Student: The target is an ATP-dependent DNA ligase from Kibdelosporangium phytohabitans, possibly just one domain of it: MVHSGSVDRPAFVLHDHRKPRPHFDLRLEEDGVLRSWAVPRGMPEQGENRLAVPVPDHDLDHLTYEDADKSIADIGWWEEHDRTERRMLFTLHGRQGAVRYALIHTGPDWLLRRTRQQP

The starting binder is a nanobody, numbered sequentially along its chain: QVQLVETGGGLVQAGGSLRLSCAASGRTSNIITMAWFRQAPGTEREFVALIILDIKTYYADSVKGRFVISRDNDKNMAYLQMNSLKSEDTAIYYCGALKAGRFTAVPPPSKIDYWGQGTQVTVSS

Backbone model:
């Protein structure tokens, strides 16, 4: 057991990444890796849909990673509320509080939406 | 600057328990990870456990199941509960703290941003 008796929650990190062009990377811990999407226009505001492009998984050591071109915009834990083959509803618990989103697979890429109903 | 002060070390019989505390003071808001390392005479400082925020923990294989790291962010404290102590756990235990940066999930000592002075743990048979 990696951690006895304590809550070990699935982590997330939002990276502000400047190469090759400015974008955000949303990374969610699942199954021992960081599942990742590039969000070229940044995280959506209420009711918005933003393109989310799936990118290769990262090792968990990327959770706290920064360099000159990549910084942590937010970090914390996440929880899944609902999942189908096409949609996942989840909440990010970050530095400024909890925000609920949906990732929606509508074609070759995904949409990331900040839901109107928030926790 | 961040200052780290360890307490709770001492002499204990094999099979016993100790709880180490690390108090952080100063500009602590940028500290993402707190960690414990240890060093026995004639050896290099080795990783024991770390905690990222209060959500993810990692342990060296030699202490898994016996040691528990925890953190109280409101009090700027990290703790190491050490159970089922063995003579090989004898060492100086150091608290470390890290900001975000270029490191793996288990950073080498050279990547630790702040160190405490250390506290001696001696396990007698």
């Amino acid at each position: 057991m990696v951690h006895s008796g304590s809550v070990d929650r699935p982590a997330f990190v939002l990276h502000d990444h400047r190469k090759p062009r400015p974008h955000f990377d949303l990374r969610l811990e699942e199954d021992g890796v960081l599942r990742s999407w590039a969000v070229p226009r940044g995280m959506p505001e209420q009711g918005e849909n933003r393109l989310a492009v799936p990118v290769p998984d990262h090792d968990l050591d990327h959770l706290t990673y920064e360099d000159a071109d990549k910084s942590i915009a937010d970090i914390g834990w996440w929880e899944e509320h609902d999942r189908t083959e096409r949609r996942m509803l989840f909440t990010l618990h970050g530095r400024q509080g909890a925000v609920r989103y949906a990732l929606i697979h509508t074609g070759p890429d995904w949409l990331l939406r900040r839901t109107r109903q928030q926790p | 600057q961040v200052q780290l002060v360890e307490t709770g070390g001492g002499l204990v019989q094999a099979g016993g328990s100790l709880r180490l505390s690390c108090a952080a003071s100063g500009r602590t808001s940028n500290i993402i990870t707190m960690a414990w390392f240890r060093q026995a005479p004639g050896t290099e400082r080795e990783f024991v456990a770390l905690i990222i925020l209060d959500i993810k923990t990692y342990y060296a294989d030699s202490v898994k199941g016996r040691f528990v790291i925890s953190r109280d962010n409101d009090k700027n404290m990290a703790y190491l509960q050490m159970n089922s102590l063995k003579s090989e756990d004898t060492a100086i235990y150091y608290c470390g703290a890290l900001k975000a940066g270029r490191f793996t999930a288990v950073p080498p000592p050279s990547k630790i941003d702040y160190w405490g002075q250390g506290t001696q743990v001696t396990v007698s048979s």

Where does it sit on the target?

Tutor: Its CDR2 meets the target's strand residues Ala11, Glu29, Ile75 and Trp77. All three CDRs reach the target's helical Thr64, and CDR3 continues along the loop at Tyr65 and Glu66. All structures and binding effects here are computed and would need experimental confirmation.

Student: Does K56R loosen the binder's hold?

Tutor: Yes, the predicted hold is reduced. In CDR2, Lys56 touches target Ala11 and forms a salt bridge with Glu29. Arginine keeps that bridge, adds one to Asp8 and hydrogen-bonds to His3 and the Arg9 backbone, but leaves Ala11. These richer contacts don't explain the decline. Lysine stays.

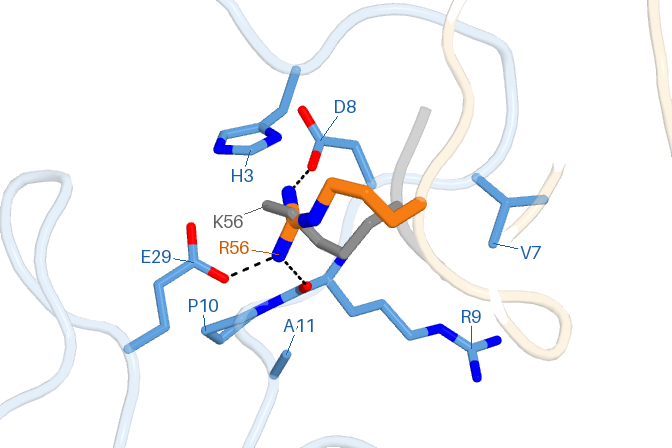
K56R near target His3, Asp8, Arg9, Ala11 and Glu29, with the old side chain gray, the new one orange and target residues blue. These views use one predicted model apiece and draw its polar contacts as dashes; the text counts only contacts that most of the models share.

Student: How does I52N compare with the running best?

Tutor: It falls far short in predicted affinity. Ile52 in CDR2 rests against target Leu63 and Thr64, while the asparagine variant has no reliable placement. A polar amide probably suits this nonpolar contact poorly.

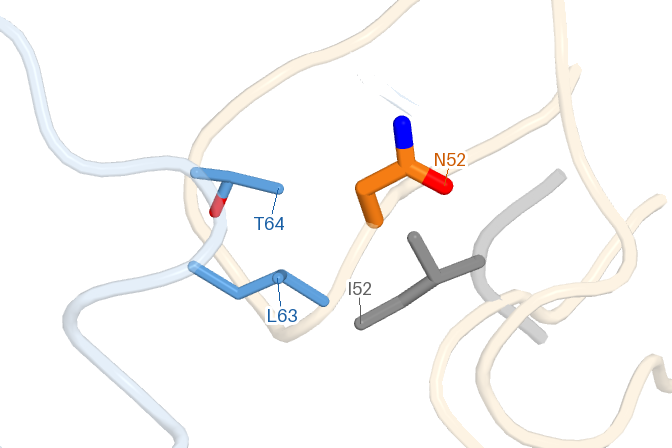
I52N beside target Leu63 and Thr64.

Student: Should F103W be avoided?

Tutor: Not necessarily; it is predicted to be about neutral. Either ring at this CDR3 position lies against target Thr64. Contacts appear elsewhere with target Val2 and Gly5, but bring no clear benefit, so the starting design remains the running best.

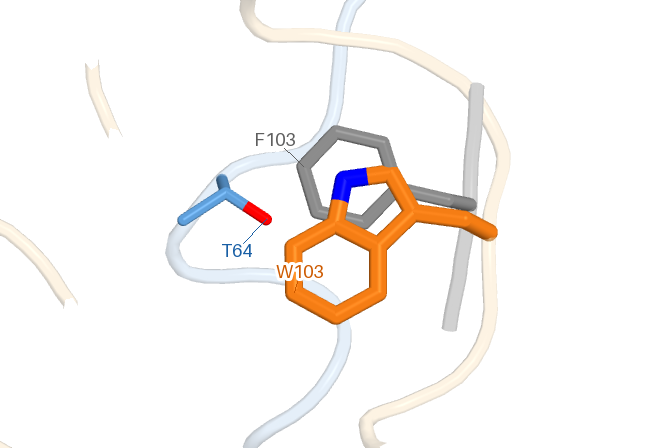
F103W beside target Thr64.

Student: Is I55E expected to keep, gain or lose binding?

Tutor: It is expected to lose a great deal. Ile55 in CDR2 nestles against target Ala11, Gly76 and Trp77, and with glutamate no convincing complex emerges. Burying a charge in that hydrophobic patch is probably costly.

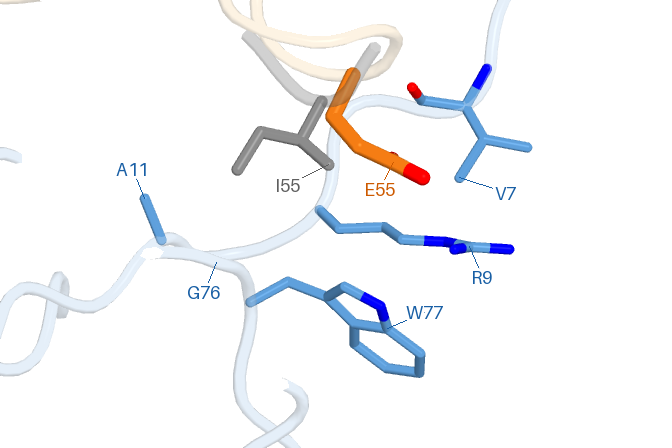
I55E laid onto the earlier design's pose, near target Ala11, Gly76 and Trp77.

Student: Does F103Y weaken the hold?

Tutor: No, the modelled hold becomes firmer. Phenylalanine touches target Thr64, whereas tyrosine has no consistent target contact in this variant, so the contacts don't account for the gain. Its hydroxyl may suit a partly exposed position. F103Y is carried forward.

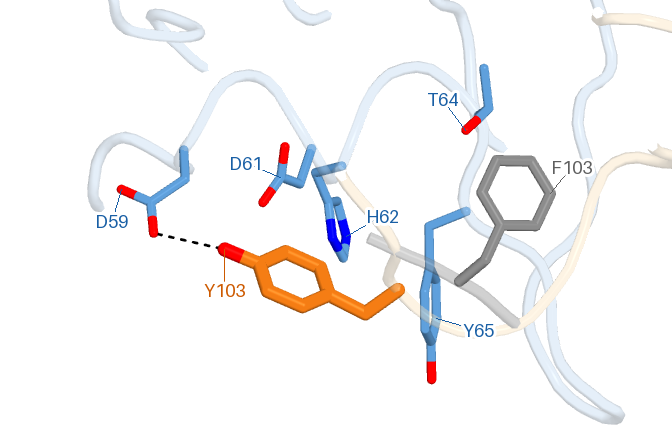
F103Y near target Asp61, His62, Thr64 and Tyr65.

Student: How does adding A105L compare with this new running best?

Tutor: It outperforms it by a wide margin in predicted affinity. Ala105 in CDR3 only grazes target Asp61. Leucine presses against both Leu60 and Asp61, and its backbone hydrogen-bonds to Asp61; binder Ile32 also gains contact with target Ile75. The larger hydrophobic side chain seems to fill space beside the helix that a methyl group cannot reach. A105L is kept.

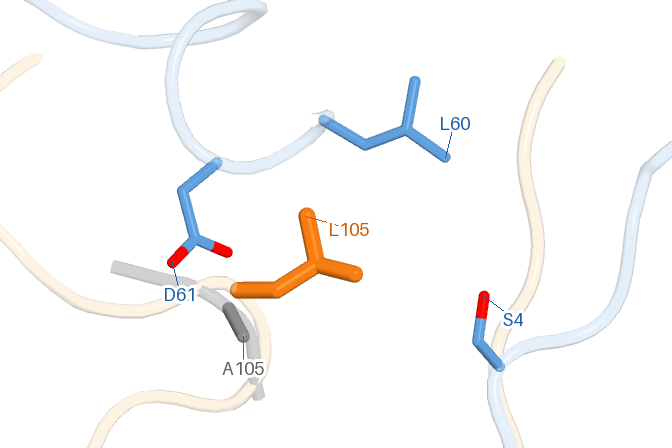
A105L near target Ser4, Leu60 and Asp61.

Student: Is T33N a substitution to avoid?

Tutor: Yes, predicted binding drops sharply. Both residues at this CDR1 position only brush target Thr64, though binder Lys56 loses its contact with target Ala11. That hardly explains so large a loss; threonine may help support the binding loops.

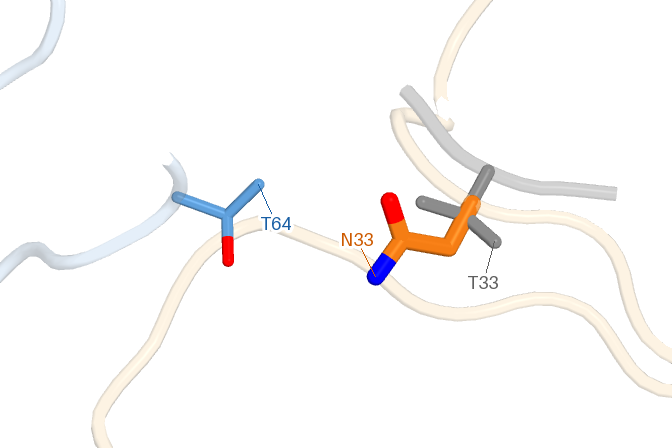
T33N beside target Thr64.

Student: Would Y58V keep, gain or lose binding?

Tutor: It is expected to keep it. Tyr58 in CDR2 leans on target Ser4, while valine makes no lasting contact. Binder Ile32 and Lys56 also let go of target Ile75 and Ala11, respectively, suggesting these contacts are dispensable. With no clear gain, tyrosine stays.

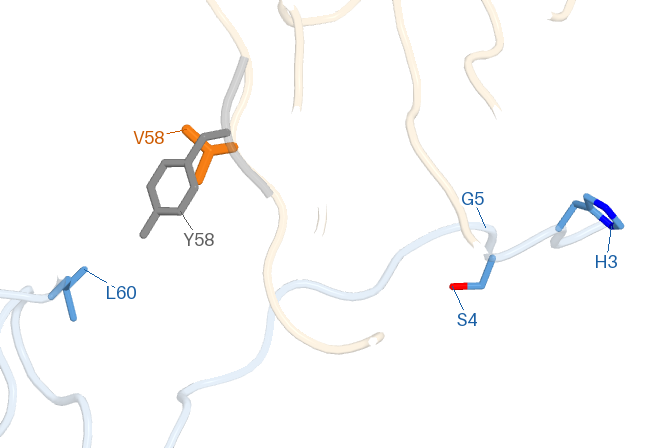
Y58V near target His3, Ser4, Gly5 and Leu60.

Student: Does A100Q reduce the hold?

Tutor: Yes, the predicted hold is greatly reduced. Ala100 in CDR3 sits against target Glu66, and with glutamine the binder's placement becomes uncertain. A longer side chain may crowd the spot where neighboring Gly101 bonds to the target's backbone.

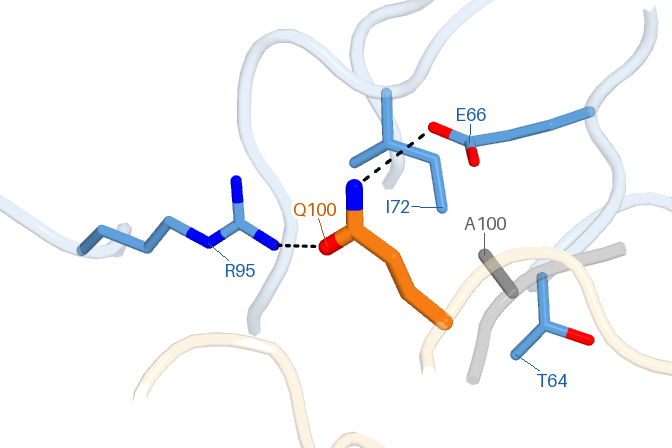
A100Q near target Thr64, Glu66, Ile72 and Arg95.

Student: How does Y59E measure up to the running best?

Tutor: It comes out ahead in predicted affinity. Tyr59 in CDR2 makes a backbone-to-backbone hydrogen bond with target His3. Glutamate preserves it, adds further hydrogen bonding to His3 and touches Gly5. Binder Thr57 also gains hydrogen bonds to the backbone of target Ser6 and Val7. The flexible, polar side chain may let the target's N-terminal stretch settle along CDR2. Y59E joins F103Y and A105L.

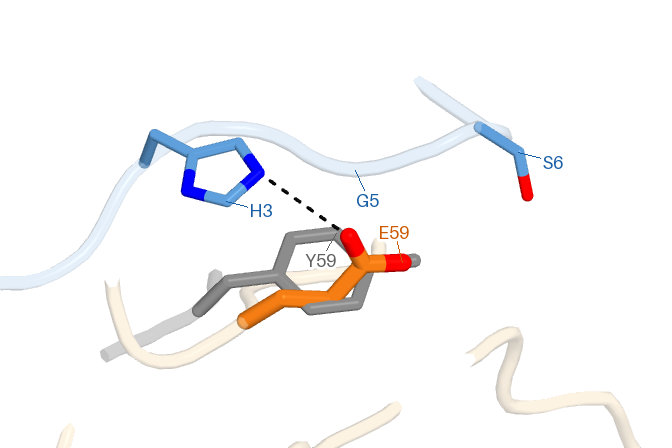
Y59E near target His3, Gly5 and Ser6.

Student: Should I steer clear of I55G?

Tutor: Yes, computed binding falls steeply. In the running best, Ile55 contacts target Arg9, Ala11, Gly76 and Trp77 and pairs with the Arg9 backbone. The glycine variant finds no dependable pose. Since removing the side chain and making it charged both do badly, hydrophobic bulk is probably what matters here.

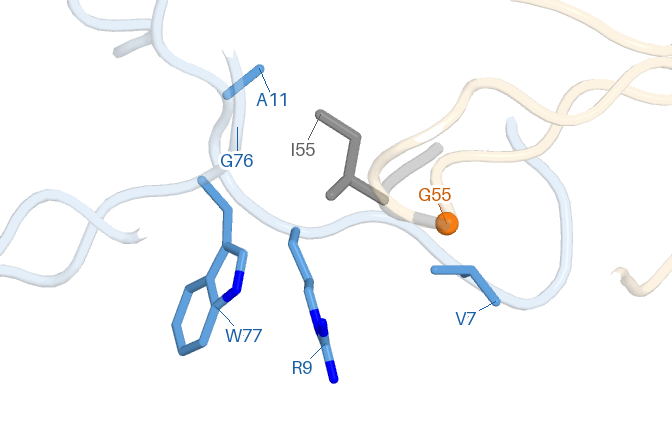
I55G laid onto the earlier design's pose, near target Arg9, Ala11, Gly76 and Trp77.

Student: Is T33S likely to keep, gain or lose binding?

Tutor: It is predicted to lose binding. Serine, like threonine, scarcely reaches target Thr64. Binder Ile52 gains contact with target Leu63, but binder Arg102 and Tyr103 lose theirs with target Asp67 and Thr64, respectively. Together with the asparagine result, this suggests that threonine's branched shape helps position the loops.

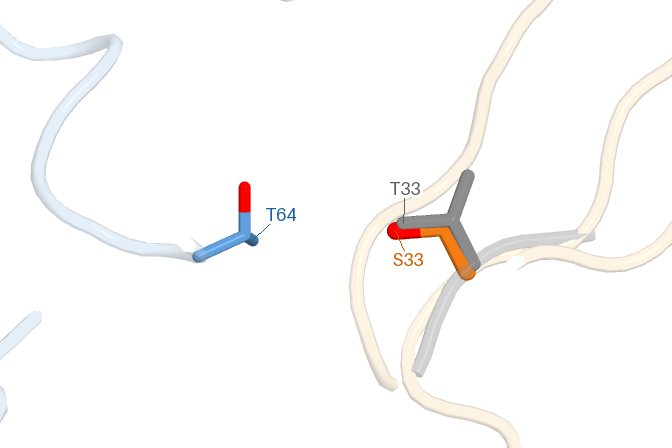
T33S beside target Thr64.

Student: Does Y103W loosen the hold?

Tutor: Yes, the modelled hold weakens. Tyr103 rests on target Thr64 in the running best, while tryptophan only skims Asp61 and Thr64. This agrees with the earlier variants, where tryptophan matches phenylalanine and tyrosine beats it. A single ring bearing a hydroxyl appears to fit best.

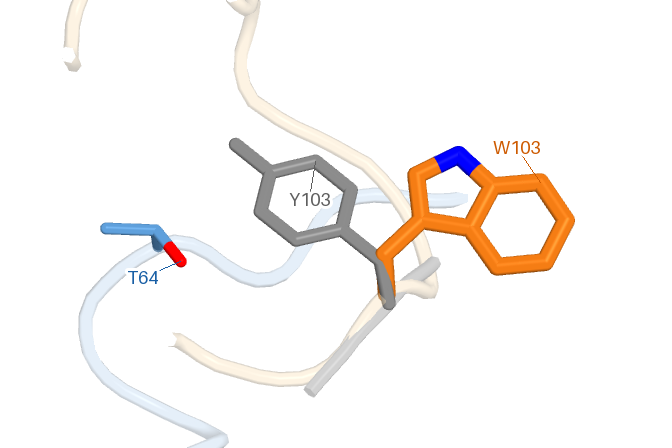
Y103W beside target Thr64.

Student: Where does I52H stand against the running best?

Tutor: Far below it in predicted affinity. Isoleucine sits against target Thr64, which histidine hardly reaches. Binder Gly101 also loses its backbone hydrogen bond with target Glu66, and binder Arg102 its contact with target Asp67. As with asparagine, a polar, differently shaped replacement seems unable to reproduce the aliphatic fit.

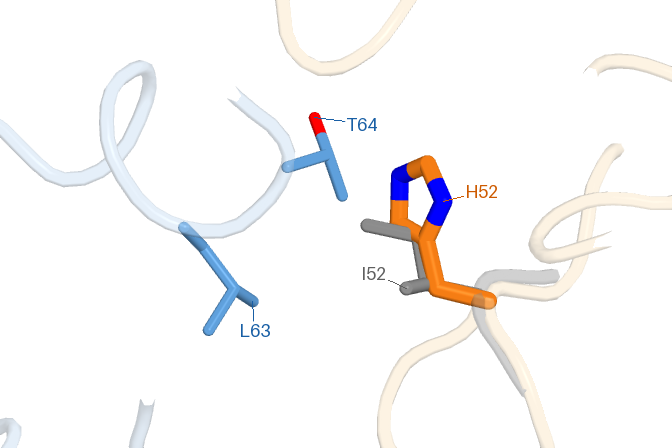
I52H beside target Leu63 and Thr64.

Student: Should T104N be avoided?

Tutor: Not necessarily; predicted binding is about the same. Both small polar residues at this CDR3 position contact target Asp61. Binder Leu105 additionally reaches target Thr64, without evident benefit, so threonine stays.

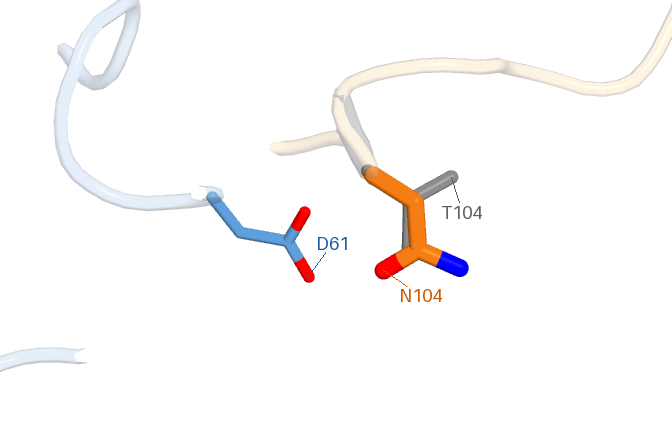
T104N beside target Asp61.

Student: Does D54E keep, gain or lose binding?

Tutor: It is expected to keep it. Asp54 in CDR2 lightly brushes target Val7 and Arg9, and glutamate brushes only Val7. With the charge preserved and so little contact, the extra length probably matters little. The running best is unchanged.

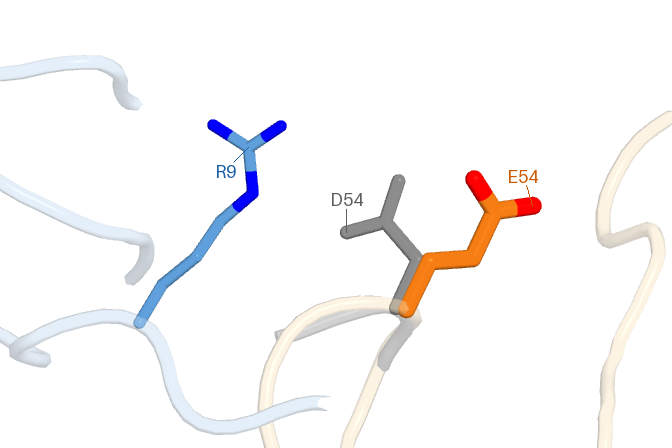
D54E beside target Arg9.

Student: Does K56W reduce the hold?

Tutor: Yes, the predicted hold is much weaker. Lys56 forms salt bridges with target Asp8 and Glu29 and hydrogen-bonds to the Arg9 backbone. The tryptophan variant cannot be placed with confidence, and a bulky neutral ring cannot supply those bridges. Since arginine also falls short, lysine's shape probably matters alongside its charge.

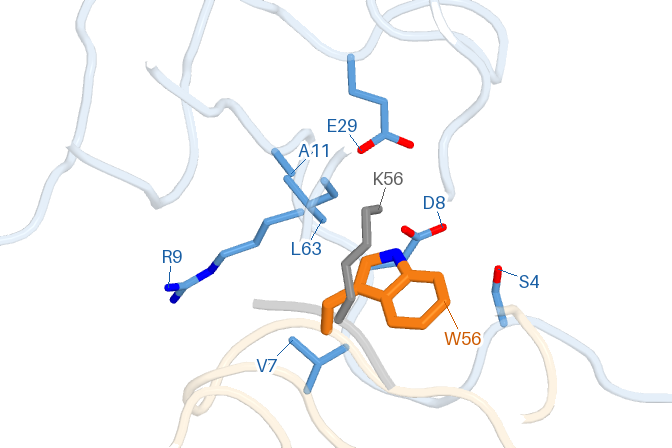
K56W laid onto the earlier design's pose, near target Asp8, Arg9 and Glu29.

Student: Which design is best overall?

Tutor: The one carrying Y59E, F103Y and A105L, which has a confidently modelled interface and is predicted to bind far better than the start: QVQLVETGGGLVQAGGSLRLSCAASGRTSNIITMAWFRQAPGTEREFVALIILDIKTYEADSVKGRFVISRDNDKNMAYLQMNSLKSEDTAIYYCGALKAGRYTLVPPPSKIDYWGQGTQVTVSS

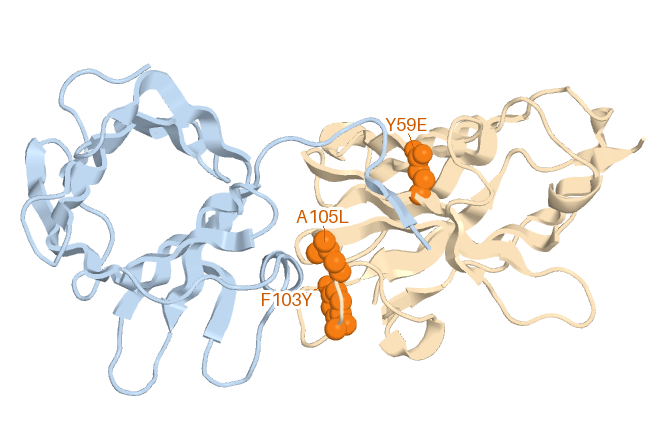
The final complex, with the target pale blue, the binder pale orange and the side chains from Y59E, F103Y and A105L as orange spheres.

Student: What does this target want from a binder?

Tutor: The predictions favor CDR2 lying along the target's N-terminal stretch, with hydrogen bonds from binder Thr57 and Glu59. They favor hydrophobic Ile55 against target Ala11, Gly76 and Trp77, Ile52 against target Thr64, and a slender, positive Lys56 by target Asp8 and Glu29.

In CDR3, they favor a small Ala100 beside Gly101, which bonds to the target's backbone, along with tyrosine at 103 and a hydrophobic Leu105 against target Leu60 and Asp61. Binder positions 54, 58 and 104 each tolerate the one substitution tried.

They argue against polar replacements at binder position 52, glutamate or glycine at 55, arginine or tryptophan at 56, glutamine at 100 and tryptophan in place of Tyr103. They also favor leaving binder Thr33 alone, even though it hardly meets the target.